# Interface mutations in a minibinder against PhoB

Target, the phosphate regulon response regulator PhoB from Thermosporothrix (possibly a single domain): MTSIRQNEEGNPKQKTVLVIEDDTCNAEMLTLMLQQETPYSVISLTEDLEPTYLIRRVREIDPALLLLDYRLPRTTGLELYDRLQAIQELQHIPTIVITAGIERDQQEELEKRKIPLIYKPFEMDDFLRSIEEIIE

Starting minibinder, 69 residues: MSEEARKEMQEIFKFGLKEIRRLSKKGPVYVDDVLDEYREELEEKYGKEIADKILNTLKNNFSFKLSPQ

The two are predicted to dock like this:
Amino acid sequence: MTSIRQNEEGNPKQKTVLVIEDDTCNAEMLTLMLQQETPYSVISLTEDLEPTYLIRRVREIDPALLLLDYRLPRTTGLELYDRLQAIQELQHIPTIVITAGIERDQQEELEKRKIPLIYKPFEMDDFLRSIEEIIE
Amino acid sequence: MSEEARKEMQEIFKFGLKEIRRLSKKGPVYVDDVLDEYREELEEKYGKEIADKILNTLKNNFSFKLSPQ
Repeated sequence: MTSIRQNEEGNPKQKTVLVIEDDTCNAEMLTLMLQQETPYSVISLTEDLEPTYLIRRVREIDPALLLLDYRLPRTTGLELYDRLQAIQELQHIPTIVITAGIERDQQEELEKRKIPLIYKPFEMDDFLRSIEEIIE
Repeated sequence: MSEEARKEMQEIFKFGLKEIRRLSKKGPVYVDDVLDEYREELEEKYGKEIADKILNTLKNNFSFKLSPQ
């Protein structure tokens, strides 16, 4: 069933959600869910997740939202966020961190930066509402 | 994994996501019970390993918050 499309009259560009996730099945599931439930375009990055490459791709894509796994093969979601924030032209990109679990001090560091954190497993409607509130 | 297998996995995920959406609107249900209705068919078509991977991915990413209705 197609949801009522959230499409403001005269909006010429489809907004993009960028997913950075090393597990191919998780990335595919998130992509398909967002394509089914939202009007957003979705790009996922699952391979060669080296931080310099990731920063370049974020710049190229300029997403409306970055969905970022906390645990990545060569970095953490927090470290990547900090590197992106050090680049003025990328500071406007909102980020949500998704995780199956993190330590209390890691959670505190995300809270200090006011980065929304979503724990897996999540309720589909709660997740979608969080995305919509940030992208608008 | 082959490109054909990946495309089949995508179609199965699409079906599973639609079922999760449908069931989440009916009130308190256990995802495990509903998805297990499809386990036999998935195992027959794709084998136990692929079926388990698909079902576990859905279960690990989605929860239903059950409230009294």

The target site comprised a hydrophobic helical surface (Cys25, Met29, Leu32, Met33, Met124), the acidic residues Glu28, Glu37 and Asp125, and a loop from Lys120 to Glu123. The binder engaged it through helix 1, helix 3 and the following loop. All structures and outcomes described here came from computation, not experiment. Each variant was built on, and compared with, the best design so far, termed the working design.

## Phenylalanine 64 to tryptophan and lysine 65 to phenylalanine

Mutating phenylalanine 64 to tryptophan and lysine 65 to phenylalanine was computed to be neutral. In a shifted pose, these loop residues gained a backbone hydrogen bond to target Phe122 and packing on target Met33, respectively. Losses elsewhere, including binder Asn61's hydrogen bond to target Asn26, may have offset the gains.

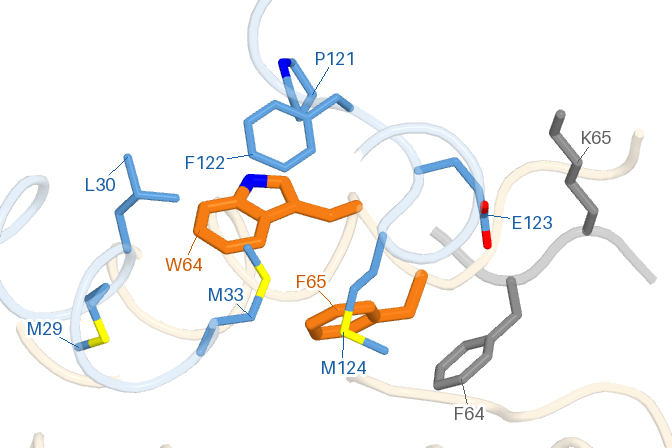
Phe64Trp and Lys65Phe near target Met33 and Phe122, with the old binder laid onto the new pose (old side chains gray, new orange, target residues blue). Each close-up shows one of several predicted models, with close polar atoms joined by dashes; the discussion ignores those that don't recur across predictions.

## Lysine 53 to threonine

Changing lysine 53 to threonine made no appreciable computed difference. This helix 3 position stopped packing against target Cys25, suggesting that the contact was dispensable.

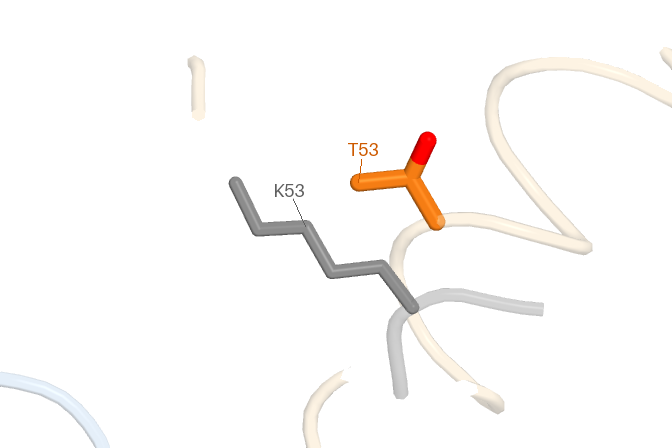
Lys53Thr, with the old binder laid onto the new pose and no target residue close enough to draw.

## Asparagine 61 to lysine and lysine 65 to leucine

Together, asparagine 61 to lysine and lysine 65 to leucine were computed to be unfavorable, and the binder could not be placed reliably. Binder Asn61 had hydrogen-bonded to target Asn26 and the Phe122 backbone, whereas Lys65 only grazed target Glu123. Position 61 was thus the likelier cause, although neither mutation was tested alone.

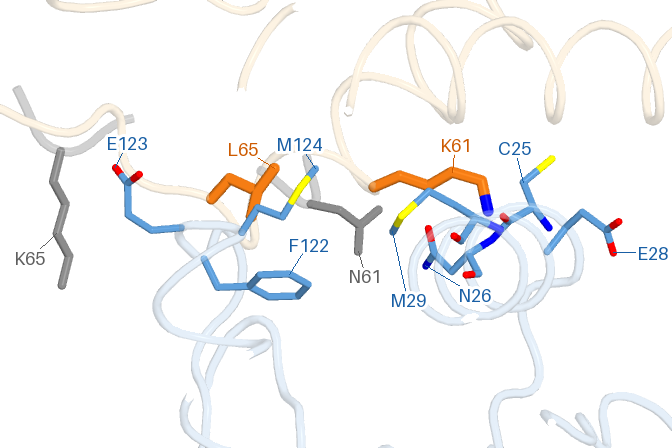
Asn61Lys and Lys65Leu laid onto the earlier pose, near target Asn26, Met29, Phe122 and Glu123.

## Arginine 21 to isoleucine

Arginine 21 to isoleucine was computed to be unfavorable and yielded no dependable pose. From helix 1, the arginine had formed salt bridges with target Glu37 and Asp125, which a short, uncharged side chain cannot supply.

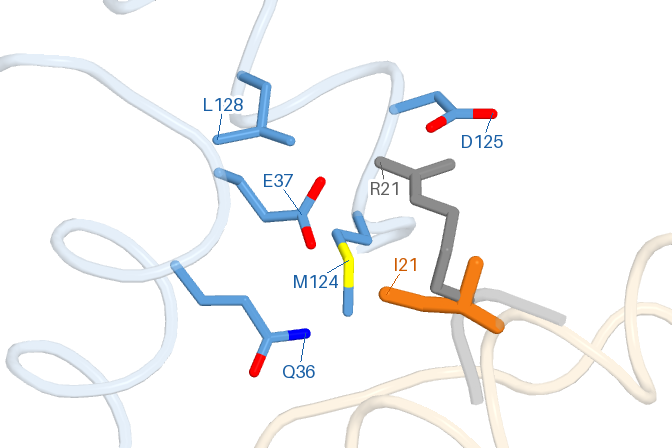
Arg21Ile beside target Glu37 and Asp125.

## Arginine 6 to glutamine and leucine 17 to aspartate

The variant combining arginine 6 to glutamine with leucine 17 to aspartate was computed to be unfavorable, with an uncertain binding mode. It removed a salt bridge to target Glu28 and put a carboxylate where leucine had rested on target Met29, Leu32 and Met33. Burying charge is costly, but either mutation could have been responsible.

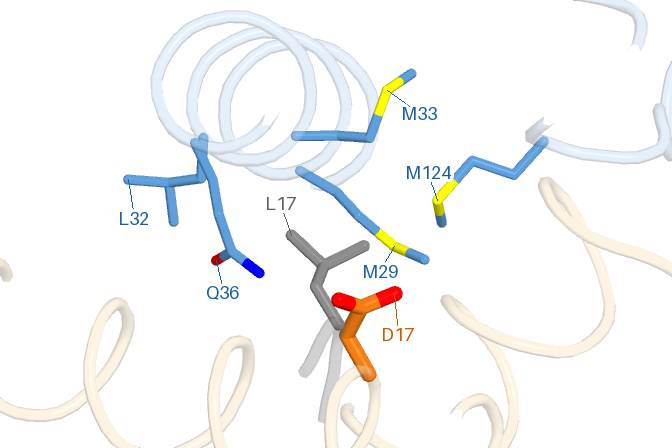
Leu17Asp facing target Met29, Leu32 and Met33.

## Phenylalanine 13 to isoleucine

Phenylalanine 13 to isoleucine was computed to be favorable, and this variant replaced the starting sequence as the working design. The aromatic ring on helix 1 had contacted target Leu32; isoleucine touched Met29 as well, suggesting that a compact, branched side chain fitted this surface better. Binder Lys53 also gained a salt bridge to target Asp23.

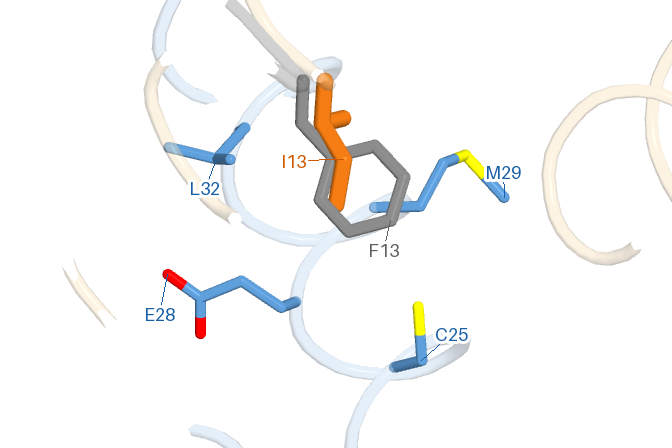
Phe13Ile beside target Met29 and Leu32.

## Phenylalanine 62 to leucine

The computed effect of phenylalanine 62 to leucine was neutral, so it was not adopted. This loop residue kept its packing on target Phe122 but lost Met29, Met33 and Met124, implying that the ring's wider reach added little.

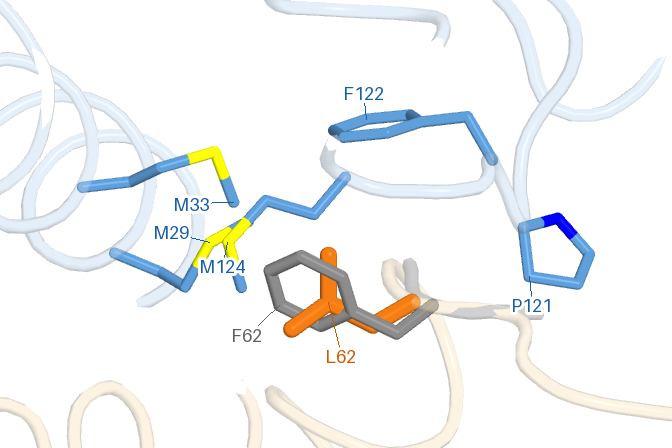
Phe62Leu among target Met29, Met33, Phe122 and Met124.

## Asparagine 61 to leucine

Mutating asparagine 61 to leucine was computed to be unfavorable. Leucine kept the backbone bond to target Phe122 and packed more broadly, reaching Leu30 and Lys120, but gave up the hydrogen bond to target Asn26. Helix 1 also lost some packing. Added hydrophobic contact apparently could not replace the amide's polar interaction.

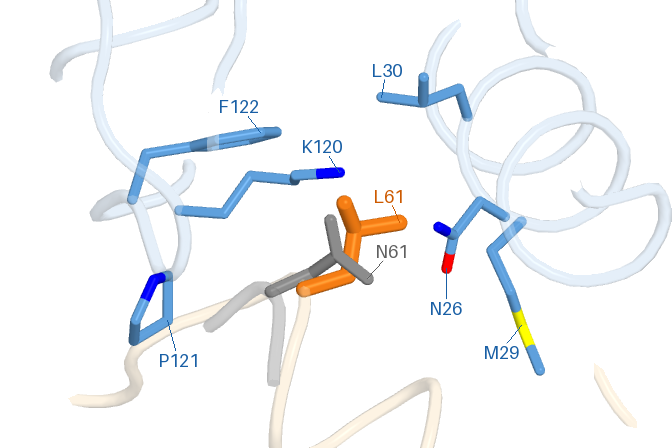
Asn61Leu near target Asn26, Leu30, Lys120 and Phe122.

## Isoleucine 54 to valine

Isoleucine 54 to valine was computed to be strongly favorable and was carried forward. On helix 3, isoleucine had only brushed target Cys25, whereas valine packed against it. Binder Ile13 and Ile20 picked up contacts with target Glu28 and Met124, respectively. Removing one carbon may have let the helices settle more closely, although these modest changes did not fully explain so large a gain.

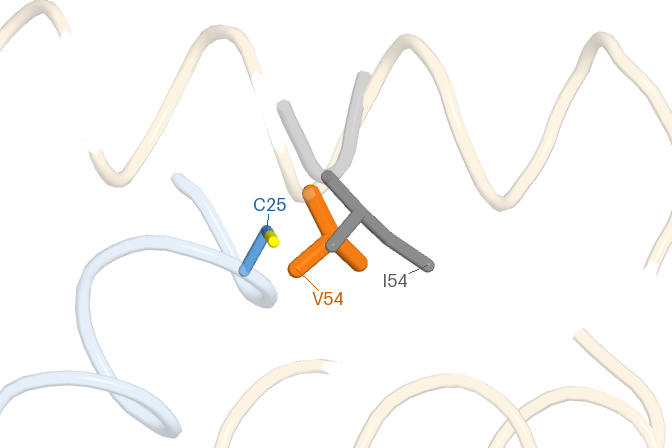
Ile54Val next to target Cys25.

## Phenylalanine 62 to leucine and serine 63 to glycine

Paired, phenylalanine 62 to leucine and serine 63 to glycine were computed to be favorable, and both entered the working design. Leu62 retained only target Met33 and Phe122 of the ring's partners. Gly63 lost serine's packing on target Pro121 but preserved the backbone bond to Phe122. Because Leu62 alone had been neutral, glycine's flexibility may have helped, but that comparison predated Val54, and Gly63 was never tested separately.

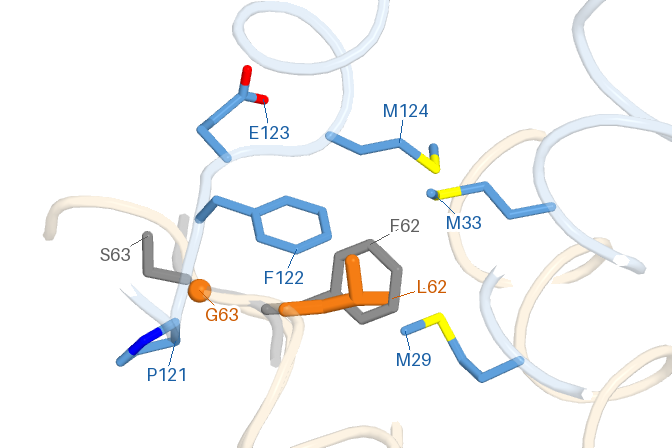
Phe62Leu and Ser63Gly near target Met33, Pro121 and Phe122.

## Leucine 17 to valine

Shortening leucine 17 to valine was computed to be strongly unfavorable. Valine kept target Met33 and reached Glu37 and Met124, but lost Leu32 and a backbone hydrogen bond to Gln36. Further along helix 1, binder Arg6 and Met9 lost their contacts with target Glu28, suggesting that the helix was seated differently.

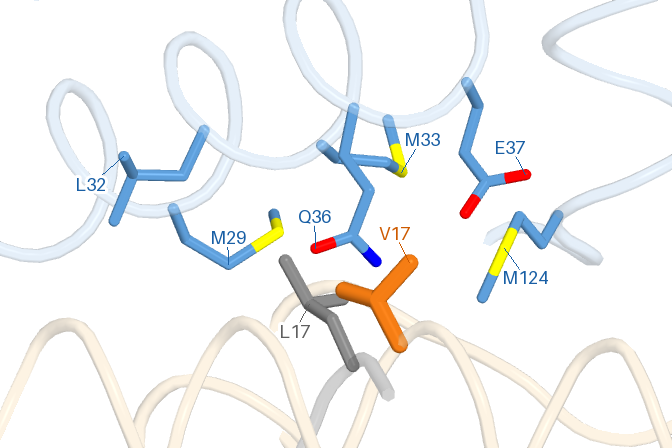
Leu17Val facing target Leu32, Met33, Gln36 and Met124.

## Methionine 9 to leucine and threonine 57 to aspartate

A strongly unfavorable outcome was computed for methionine 9 to leucine with threonine 57 to aspartate. Leu9 preserved the packing on target Cys25 and Glu28, whereas Asp57 lost threonine's contacts with target Cys25 and Asn26. Binder Val54 also disengaged from Cys25. A charge beside this nonpolar contact was a plausible cause, though the mutations were not separated.

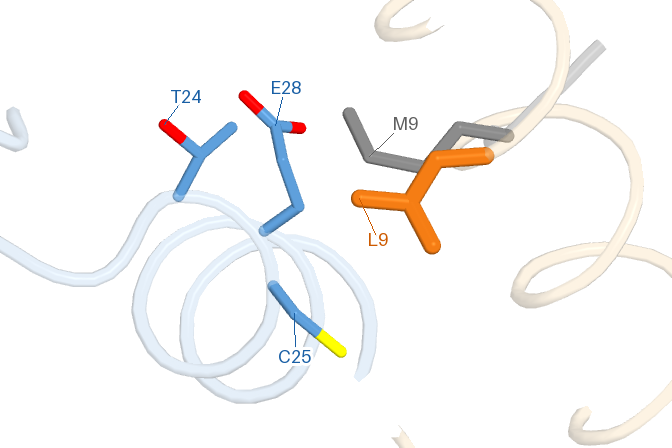
Met9Leu beside target Thr24, Cys25 and Glu28.

## Glutamate 37 to lysine

On binder helix 2, glutamate 37 to lysine was computed to be neutral. Neither side chain made a persistent target contact, which probably explained why the charge reversal was tolerated.

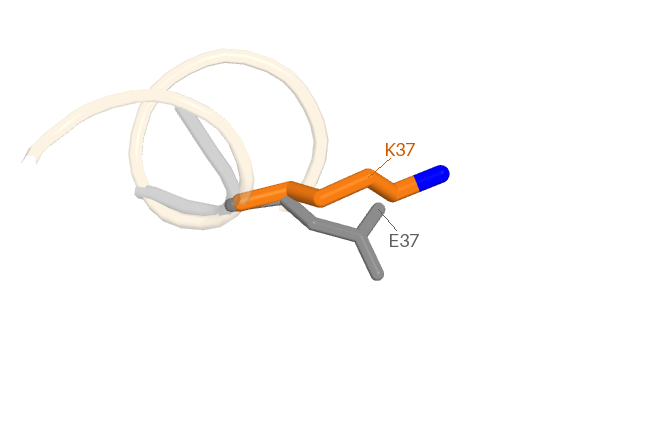
Binder Glu37Lys, with no target residue near enough to draw.

## Arginine 6 to leucine and aspartate 52 to glutamate

Arginine 6 to leucine with aspartate 52 to glutamate left the computed outcome essentially unchanged. Leu6 replaced the salt bridge to target Glu28 with packing on the same residue, perhaps an even trade. Position 52, on helix 3, made no lasting target contact in either form.

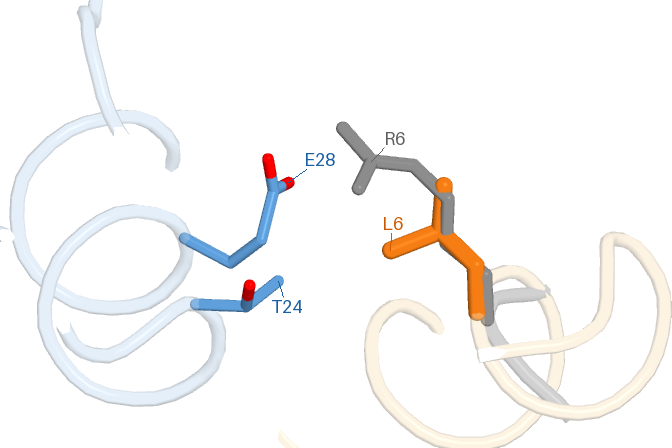
Arg6Leu near target Thr24 and Glu28.

## Leucine 58 to phenylalanine

Enlarging leucine 58 to phenylalanine was computed to be neutral. The helix 3 leucine had scarcely reached target Met29, and the ring found no stable target partner, consistent with a peripheral position.

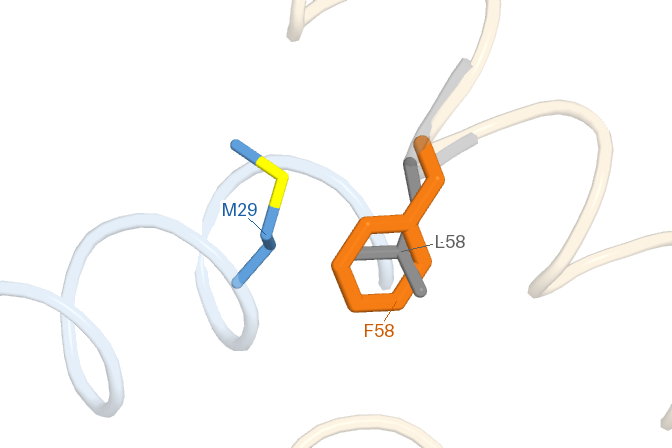
Leu58Phe near target Met29.

## Arginine 6 to lysine

No meaningful change was computed for arginine 6 to lysine. Lysine kept the positive charge but only skimmed target Glu28, again suggesting that this salt bridge was expendable.

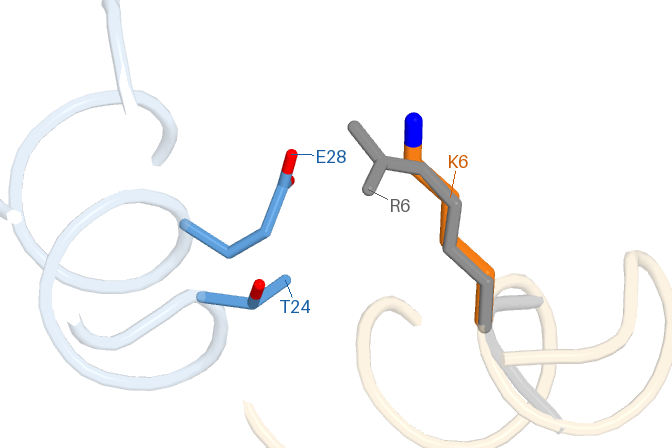
Arg6Lys beside target Thr24 and Glu28.

## The final design and the target's preferences

The best design carried Ile13, Val54, Leu62 and Gly63, and was computed to be far more favorable than the start, with a confidently predicted interface.

Final sequence: MSEEARKEMQEIIKFGLKEIRRLSKKGPVYVDDVLDEYREELEEKYGKEIADKVLNTLKNNLGFKLSPQ

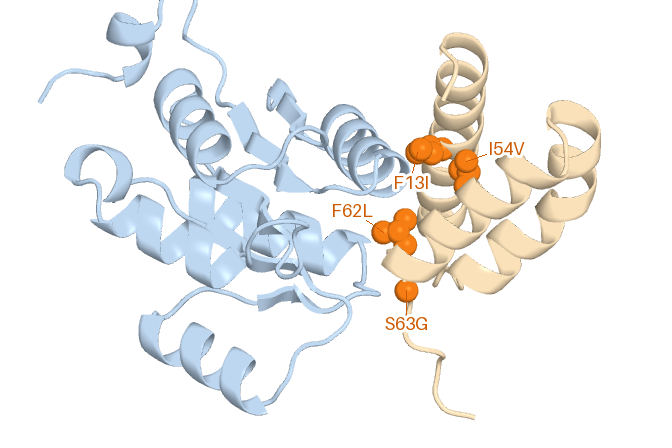
The final complex, with the target pale blue, the binder pale orange and side chains differing from the start as orange spheres.

On binder helix 1, the predictions favored well-fitted aliphatic side chains against target Met29, Leu32 and Met33, namely isoleucine at 13 and leucine at 17, with Arg21 bridging to target Glu37 and Asp125. On helix 3, they favored small, uncharged Val54 and Thr57 against target Cys25, and Asn61 hydrogen-bonded to target Asn26. The preferred loop paired Leu62 with Gly63, while binder positions 61 and 63 bonded to the backbone of target Phe122.

Binder positions 6, 37, 53 and 58 tolerated substitution. The predictions argued against valine at 17 and hydrophobic replacements for Arg21 or Asn61 and, on the weaker evidence of paired mutations, against introducing charge at 17, 57 or 61.